Side-chain swaps in a minibinder against a Pectobacterium MarR regulator

The target was a MarR family transcriptional regulator from Pectobacterium: MMKPLFALLESYKAQMQEQMKTHDISLDVVHVRLCKIIAMEGRITPQSLAKRVCRDKAQITRMVAELVKRDYARKIDNPDDGRSVWLSLSDKGVAFTQVFLHQEKQIEAQMLQALSPDEQATFSALLEKMAASRSALP

The starting binder was: SKSKLQVEAEARAILAKRLYEAVSGLSFDQANKIVARIKDFFKKALGEGGEIEKGEMTPEEFIKEAEKKIDEVIEEVKKEQ

Computed backbone of the complex, before any changes:
Amino acid sequence: MMKPLFALLESYKAQMQEQMKTHDISLDVVHVRLCKIIAMEGRITPQSLAKRVCRDKAQITRMVAELVKRDYARKIDNPDDGRSVWLSLSDKGVAFTQVFLHQEKQIEAQMLQALSPDEQATFSALLEKMAASRSALP
Amino acid sequence: SKSKLQVEAEARAILAKRLYEAVSGLSFDQANKIVARIKDFFKKALGEGGEIEKGEMTPEEFIKEAEKKIDEVIEEVKKEQ
Repeated sequence: MMKPLFALLESYKAQMQEQMKTHDISLDVVHVRLCKIIAMEGRITPQSLAKRVCRDKAQITRMVAELVKRDYARKIDNPDDGRSVWLSLSDKGVAFTQVFLHQEKQIEAQMLQALSPDEQATFSALLEKMAASRSALP
Repeated sequence: SKSKLQVEAEARAILAKRLYEAVSGLSFDQANKIVARIKDFFKKALGEGGEIEKGEMTPEEFIKEAEKKIDEVIEEVKKEQ
């Protein structure tokens, strides 16, 4: 049962990664996910970002450094807490995120077109049920 | 009170969120146009000799105007097809 799910996930990753090569070969789908979270929050600390993606802080620190180096994200000093910084998107990061949000919608639509509306609703509910049973880290 | 850097970051966060919410109705080229026009607006208010530096606009007034301008520019670009 899990082999078809892994195949779908790998197909999604391959399509997203191919699109990224046409824009910036140095980044991968996880960098896009980080940019999406920063956009949704407006600003976020690296610690909170690591918690959102369930990854250790050291890994997130390296990935954020790549985003900052290429000017997709910027660090802003927190005036209320000098020991922490906010991450926000640059102008380039906002535009970058939009490209991949559009591509994700296209890939999702392509994957879902094989399903009827009732099948899509059932599939979505089953995925949510499975995800909820795994206890996401707070 | 907020610095110019923090005010700009707050306004850019509004832009990022509005573009995120509008993604189904925008192309990549349209998003780029919106970002460029909003960058121009930020430069006029927050740059050297701008309205914030001259005391003609408070940070709170700027954020309110930025949100309005972002919404207007999104609609303008969508109509230009």

All structures and effects described here were predicted, and none was measured.

The first variant, A16G/L19F, changed two residues in binder helix 1 that had rested against target A39 and Q98, respectively. Against the starting design, it lost heavily on predicted affinity. It could not be placed reliably on the target. Glycine may have loosened the helix, or phenylalanine crowded the interface, but the two effects could not be separated.

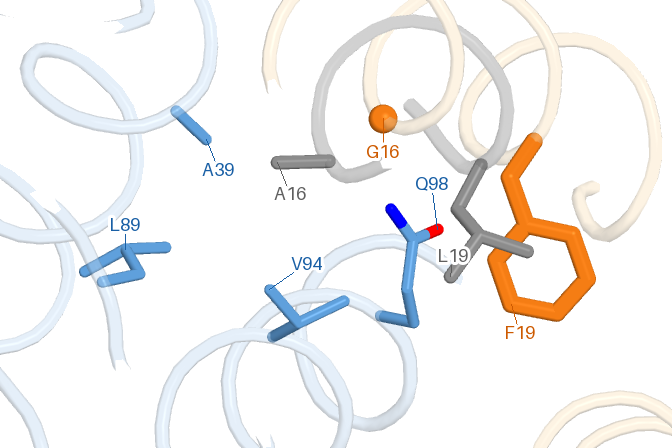
A16G/L19F near target A39 and Q98, with old side chains gray, new ones orange and target residues blue. Dashes in these pictures mark polar contacts in a single prediction; only those that persist from model to model count as bonds in the text.

F28M replaced a ring in binder helix 2 that had touched target V99. With this swap, predicted binding improved, and it was carried forward. Methionine kept V99 and also reached target Q98 and H102, while binder Y20 picked up target K36. The flexible chain probably followed the target helix better than the rigid ring had.

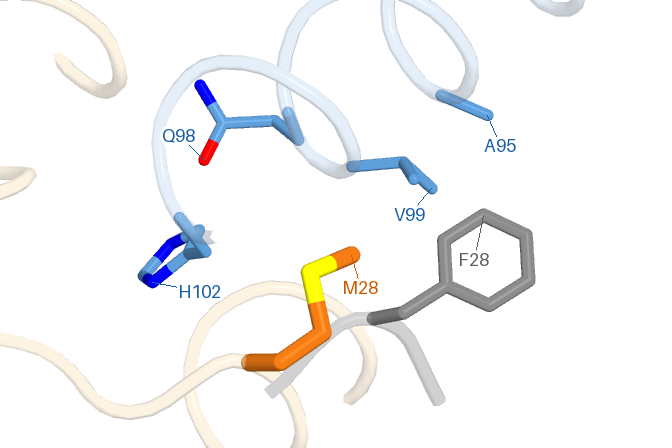
F28M beside target Q98, V99 and H102.

In R12D/V23D, the original arginine had lain against target S90, D91 and V94, forming a salt bridge with D91, and the valine had met target L101, H102 and K105. Computed affinity fell far below that of the best design so far. The aspartates formed salt bridges with target R74 and K105, but the old packing vanished and binder D12 faced the like charge of target D91. The new ion pairs apparently could not compensate.

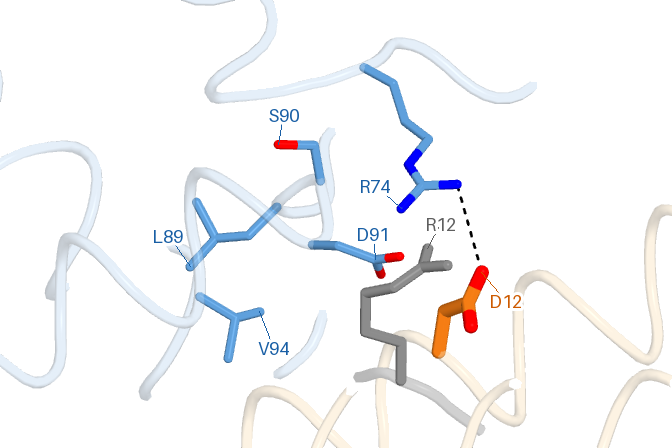
R12D among target R74, S90, D91 and V94.

M28P removed the methionine spanning target Q98, V99 and H102. It left the binder's modelled hold much looser. Proline reached only H102, and contacts shifted elsewhere, with binder Y20 losing target K36 and A39. Its short ring and constrained backbone may have altered how both helices sat.

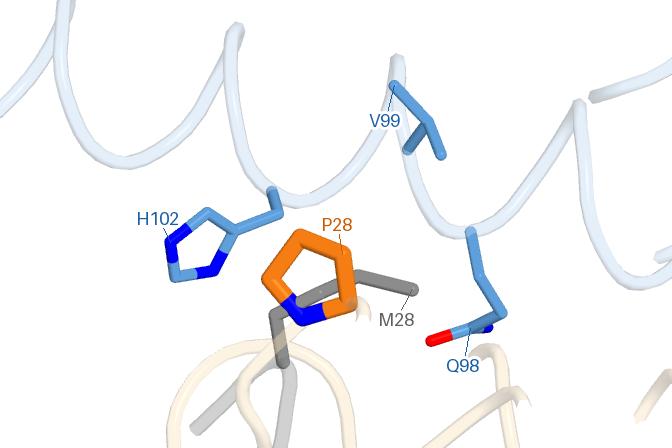
M28P with target Q98, V99 and H102.

L5E changed a helix 1 leucine that had no persistent target contact in the best design so far. The swap made a stronger predicted binder and was kept alongside F28M. Glutamate found no lasting partner either, so the contacts did not explain the gain, although a charged residue may suit an exposed site better.

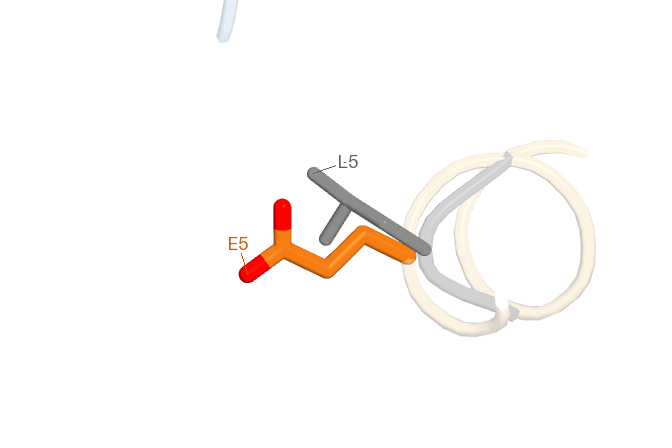
L5E, with no target residue near enough to draw.

Y20K replaced the binder tyrosine lying against target K36, A39, M40 and L101. The prediction was severely impaired binding. No dependable bound arrangement emerged. Lysine probably supplied too little packing surface for this largely nonpolar patch, while bringing a positive charge near K36.

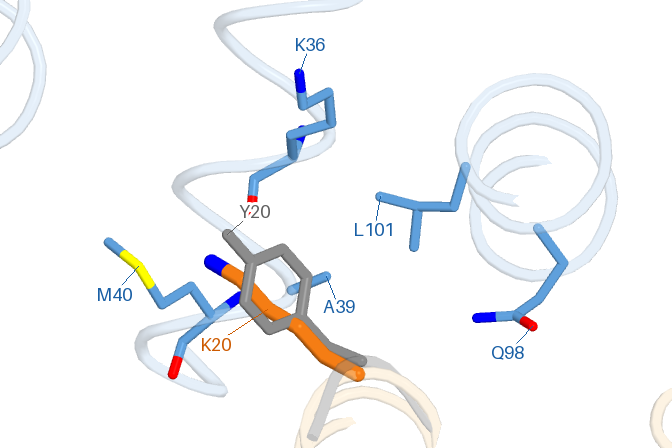
Y20K laid onto the earlier design's pose, with target K36, A39, M40 and L101.

S24E/G25S altered the end of binder helix 1, where the serine had only grazed target K105 and the glycine had no regular partner. This variant won on predicted affinity against the best design so far, and both swaps were retained. Binder E24 lay against K105, despite the like charge of nearby target E108, while S25 stayed clear of the target. Either the added packing or a steadier helix without glycine could have helped.

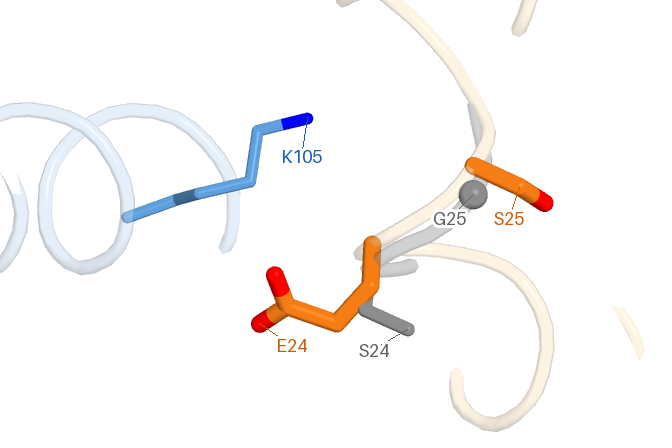
S24E/G25S near target K105.

A13V enlarged a binder alanine that sat against target G42. When it was introduced, predicted binding weakened sharply. The complex had no convincing geometry, which suggested that a branched side chain could not fit where the helix approached this target loop.

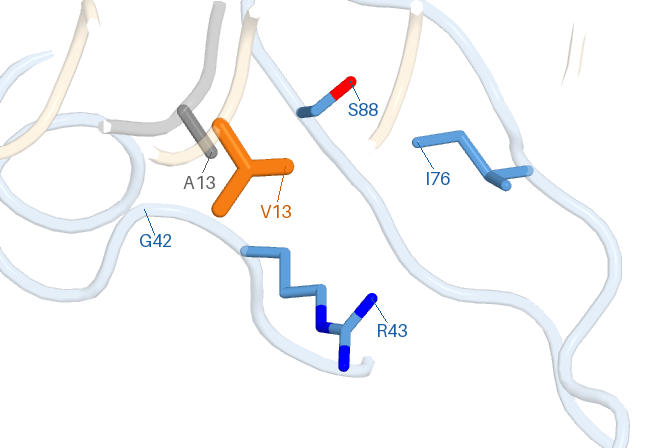
A13V with target G42, R43, I76 and S88.

A13S added a hydroxyl to the same alanine opposite target G42. Computed affinity stayed about level, and alanine was retained. Serine preserved the contact and hydrogen-bonded to the G42 backbone. It seemed small enough to fit, though the new bond may only have repaid the cost of shedding water.

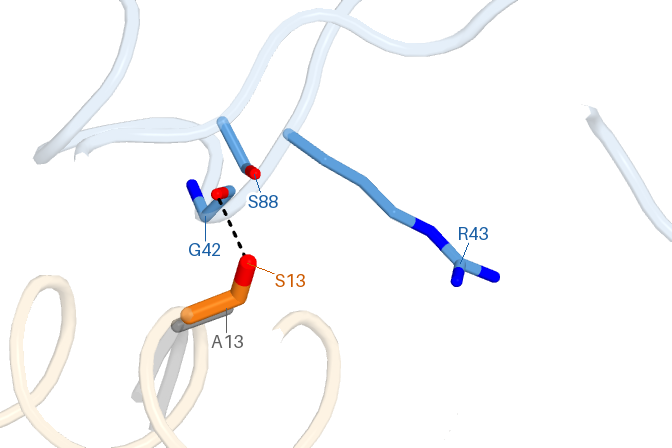
A13S beside target G42, R43 and S88.

A9F/L19Q changed binder residues that had touched target I76 and Q98, respectively. The pair left the predicted grip far looser. Phenylalanine spread across target R43, R74 to I76 and W86 to S88, and binder Q19 made a backbone hydrogen bond with Q98. However, binder Q6 lost its hydrogen bond to the target D77 backbone, and binder R12 lost packing against target S90 and D91. The ring may have wedged the helix away, though neither swap was tested alone.

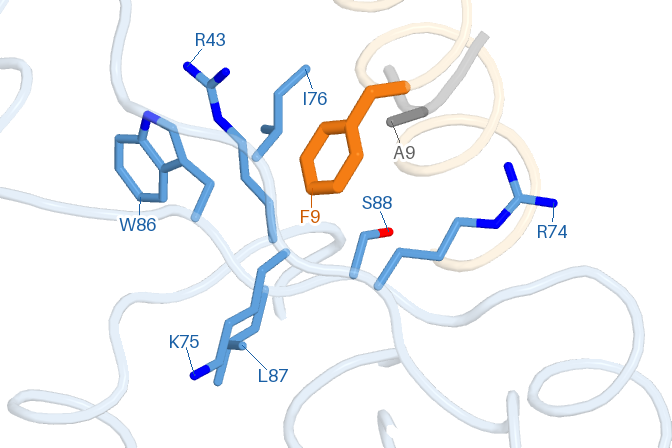
A9F among target R43, R74, I76, W86 and S88.

K17F replaced a helix 1 lysine that only brushed target A39 and M40. The result was a much weaker binder in the prediction. The ring settled against M40, and binder K39 gained a salt bridge with target D91, so the contacts offered no clear reason for the drop.

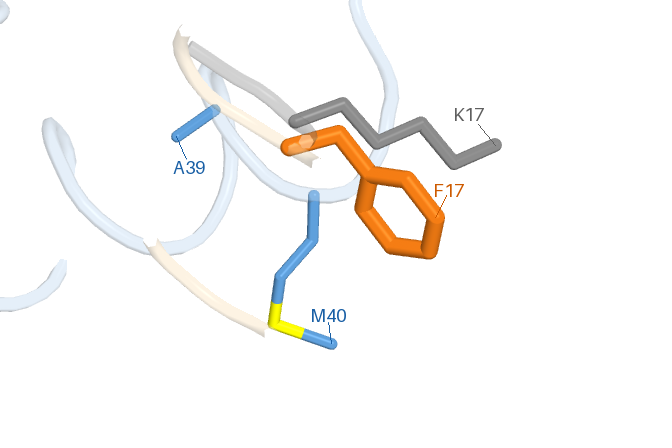
K17F next to target A39 and M40.

K17W put a larger ring in place of that lysine at the edge of target A39 and M40. Modelled binding was greatly impaired. Tryptophan also leaned on M40, while binder Q6 lost its packing against target I76. This peripheral site perhaps preferred a polar residue to hydrophobic bulk.

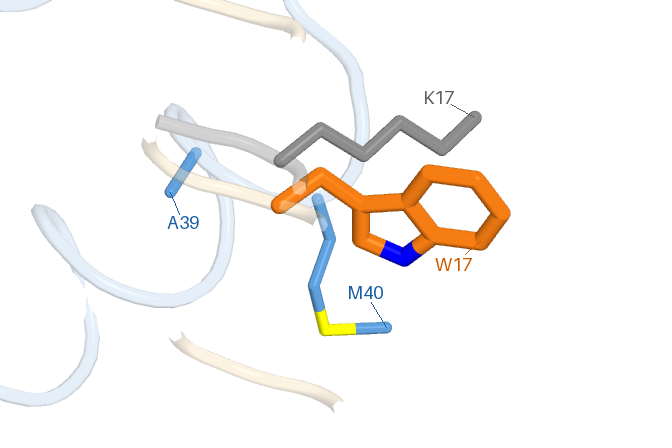
K17W next to target A39 and M40.

Y20Q exchanged the binder tyrosine, which by then rested on target M40 and L101. Against the best design so far, it lost by a wide margin on predicted affinity. Glutamine kept both neighbours, touched target K36 and hydrogen-bonded to its backbone, and binder K17 reached M40. These additions apparently could not replace a broad aromatic face.

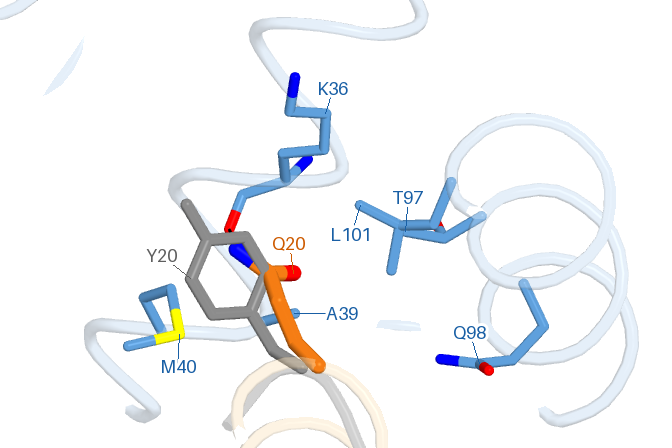
Y20Q with target K36, M40 and L101.

K17M/E24W replaced both the lysine skimming target A39 and M40 and the glutamate lying against target K105. With these swaps, computed binding weakened drastically. No trustworthy placement was found, leaving it unclear which of the two hydrophobic replacements mattered more.

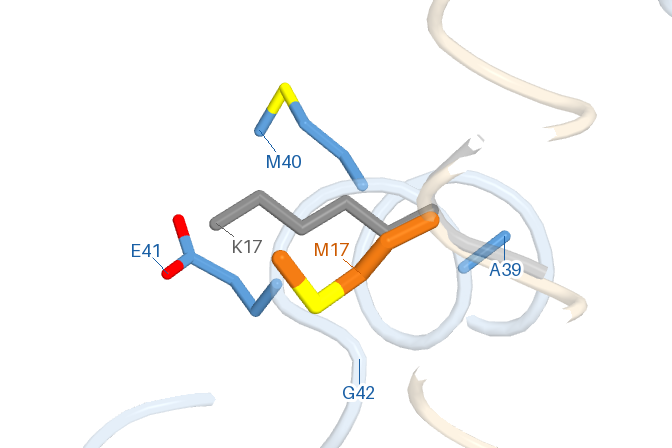
K17M near target A39, M40, E41 and G42.

R12K kept the charge of the binder arginine that contacted target S90, D91 and V94. Predicted affinity was greatly diminished. Lysine preserved the D91 salt bridge but lost the packing, as aspartate had. Charge alone therefore seemed insufficient, and arginine's reach and flat guanidinium group probably mattered.

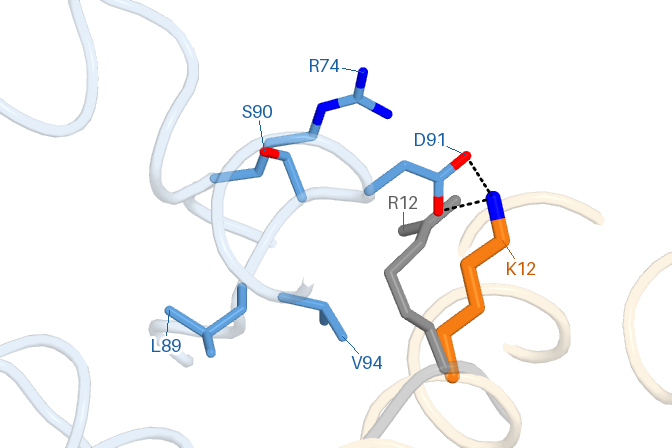
R12K among target R74, S90, D91 and V94.

Y20F removed just the hydroxyl from the tyrosine on target M40 and L101. It left the modelled hold looser, though by less than lysine or glutamine had. Phenylalanine kept both contacts and added target K36. The hydroxyl thus appeared to contribute something that the contacts did not reveal.

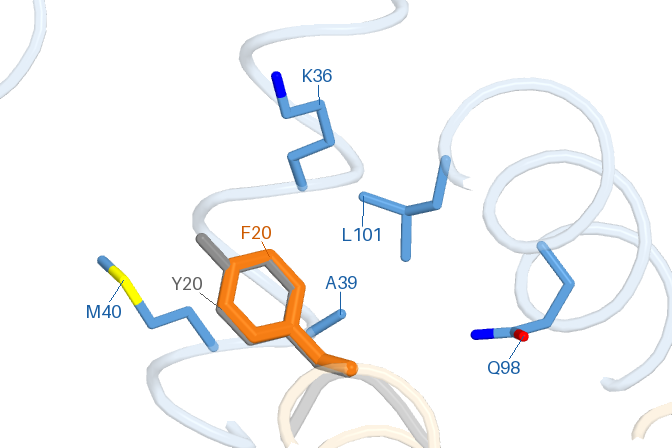
Y20F beside target K36, M40 and L101.

Y20W enlarged the same ring over target M40 and L101. Swapping it in gave a far weaker predicted binder. Tryptophan touched both and target K36, and binder A16 gained target V94, but binder A9 lost target I76. The extra bulk may have shifted helix 1.

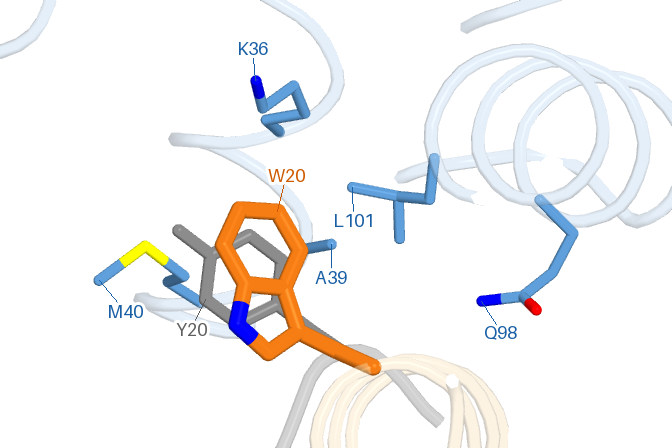
Y20W beside target K36, M40 and L101.

K17H put a small polar ring in place of the lysine bordering target A39 and M40. The prediction was essentially unaltered binding, and lysine stayed. Histidine hydrogen-bonded to the M40 backbone. Its tolerance fitted the idea that this edge suited polar side chains better than hydrophobic ones.

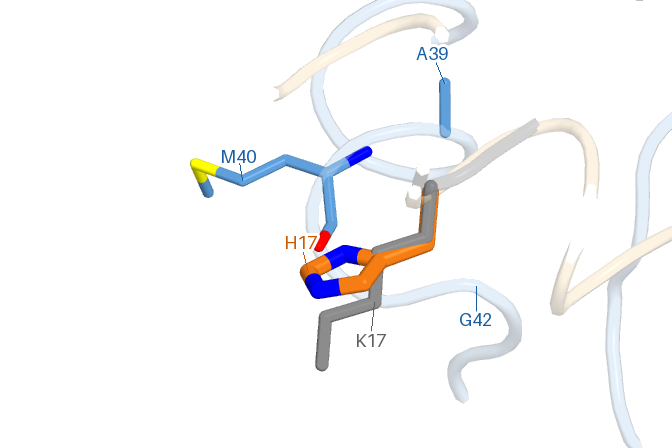
K17H with target A39, M40 and G42.

The best design overall carried L5E/S24E/G25S/F28M and ranked far above the start in predicted binding: SKSKEQVEAEARAILAKRLYEAVESLSMDQANKIVARIKDFFKKALGEGGEIEKGEMTPEEFIKEAEKKIDEVIEEVKKEQ

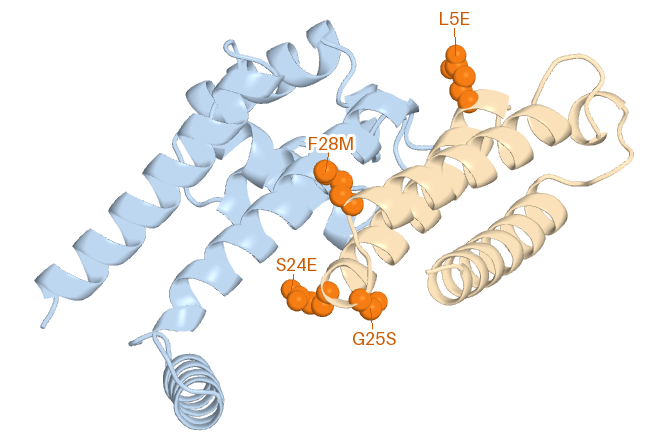
The final complex, with the target pale blue, the binder pale orange and the L5E/S24E/G25S/F28M side chains as orange spheres.

The predictions favored an interface carried mainly by binder helix 1, with arginine at 12 against target S90, D91 and V94, and tyrosine at 20 over target M40 and L101. Even conservative replacements fared worse at both. Position 13 needed a small residue opposite target G42. Paired swaps suggested, less firmly, keeping alanines at 9 and 16 and aliphatic side chains at 19 and 23, while binder Q6, never varied, bonded to the target D77 backbone.

Elsewhere on the binder, the predictions favored flexible methionine at 28 against target V99 and H102, glutamate at 5, and E24 together with S25 near target K105. They argued against proline at 28, large hydrophobic rings at 17, bulk where helix 1 ran close to the target, and trading established packing for a new salt bridge or hydrogen bond.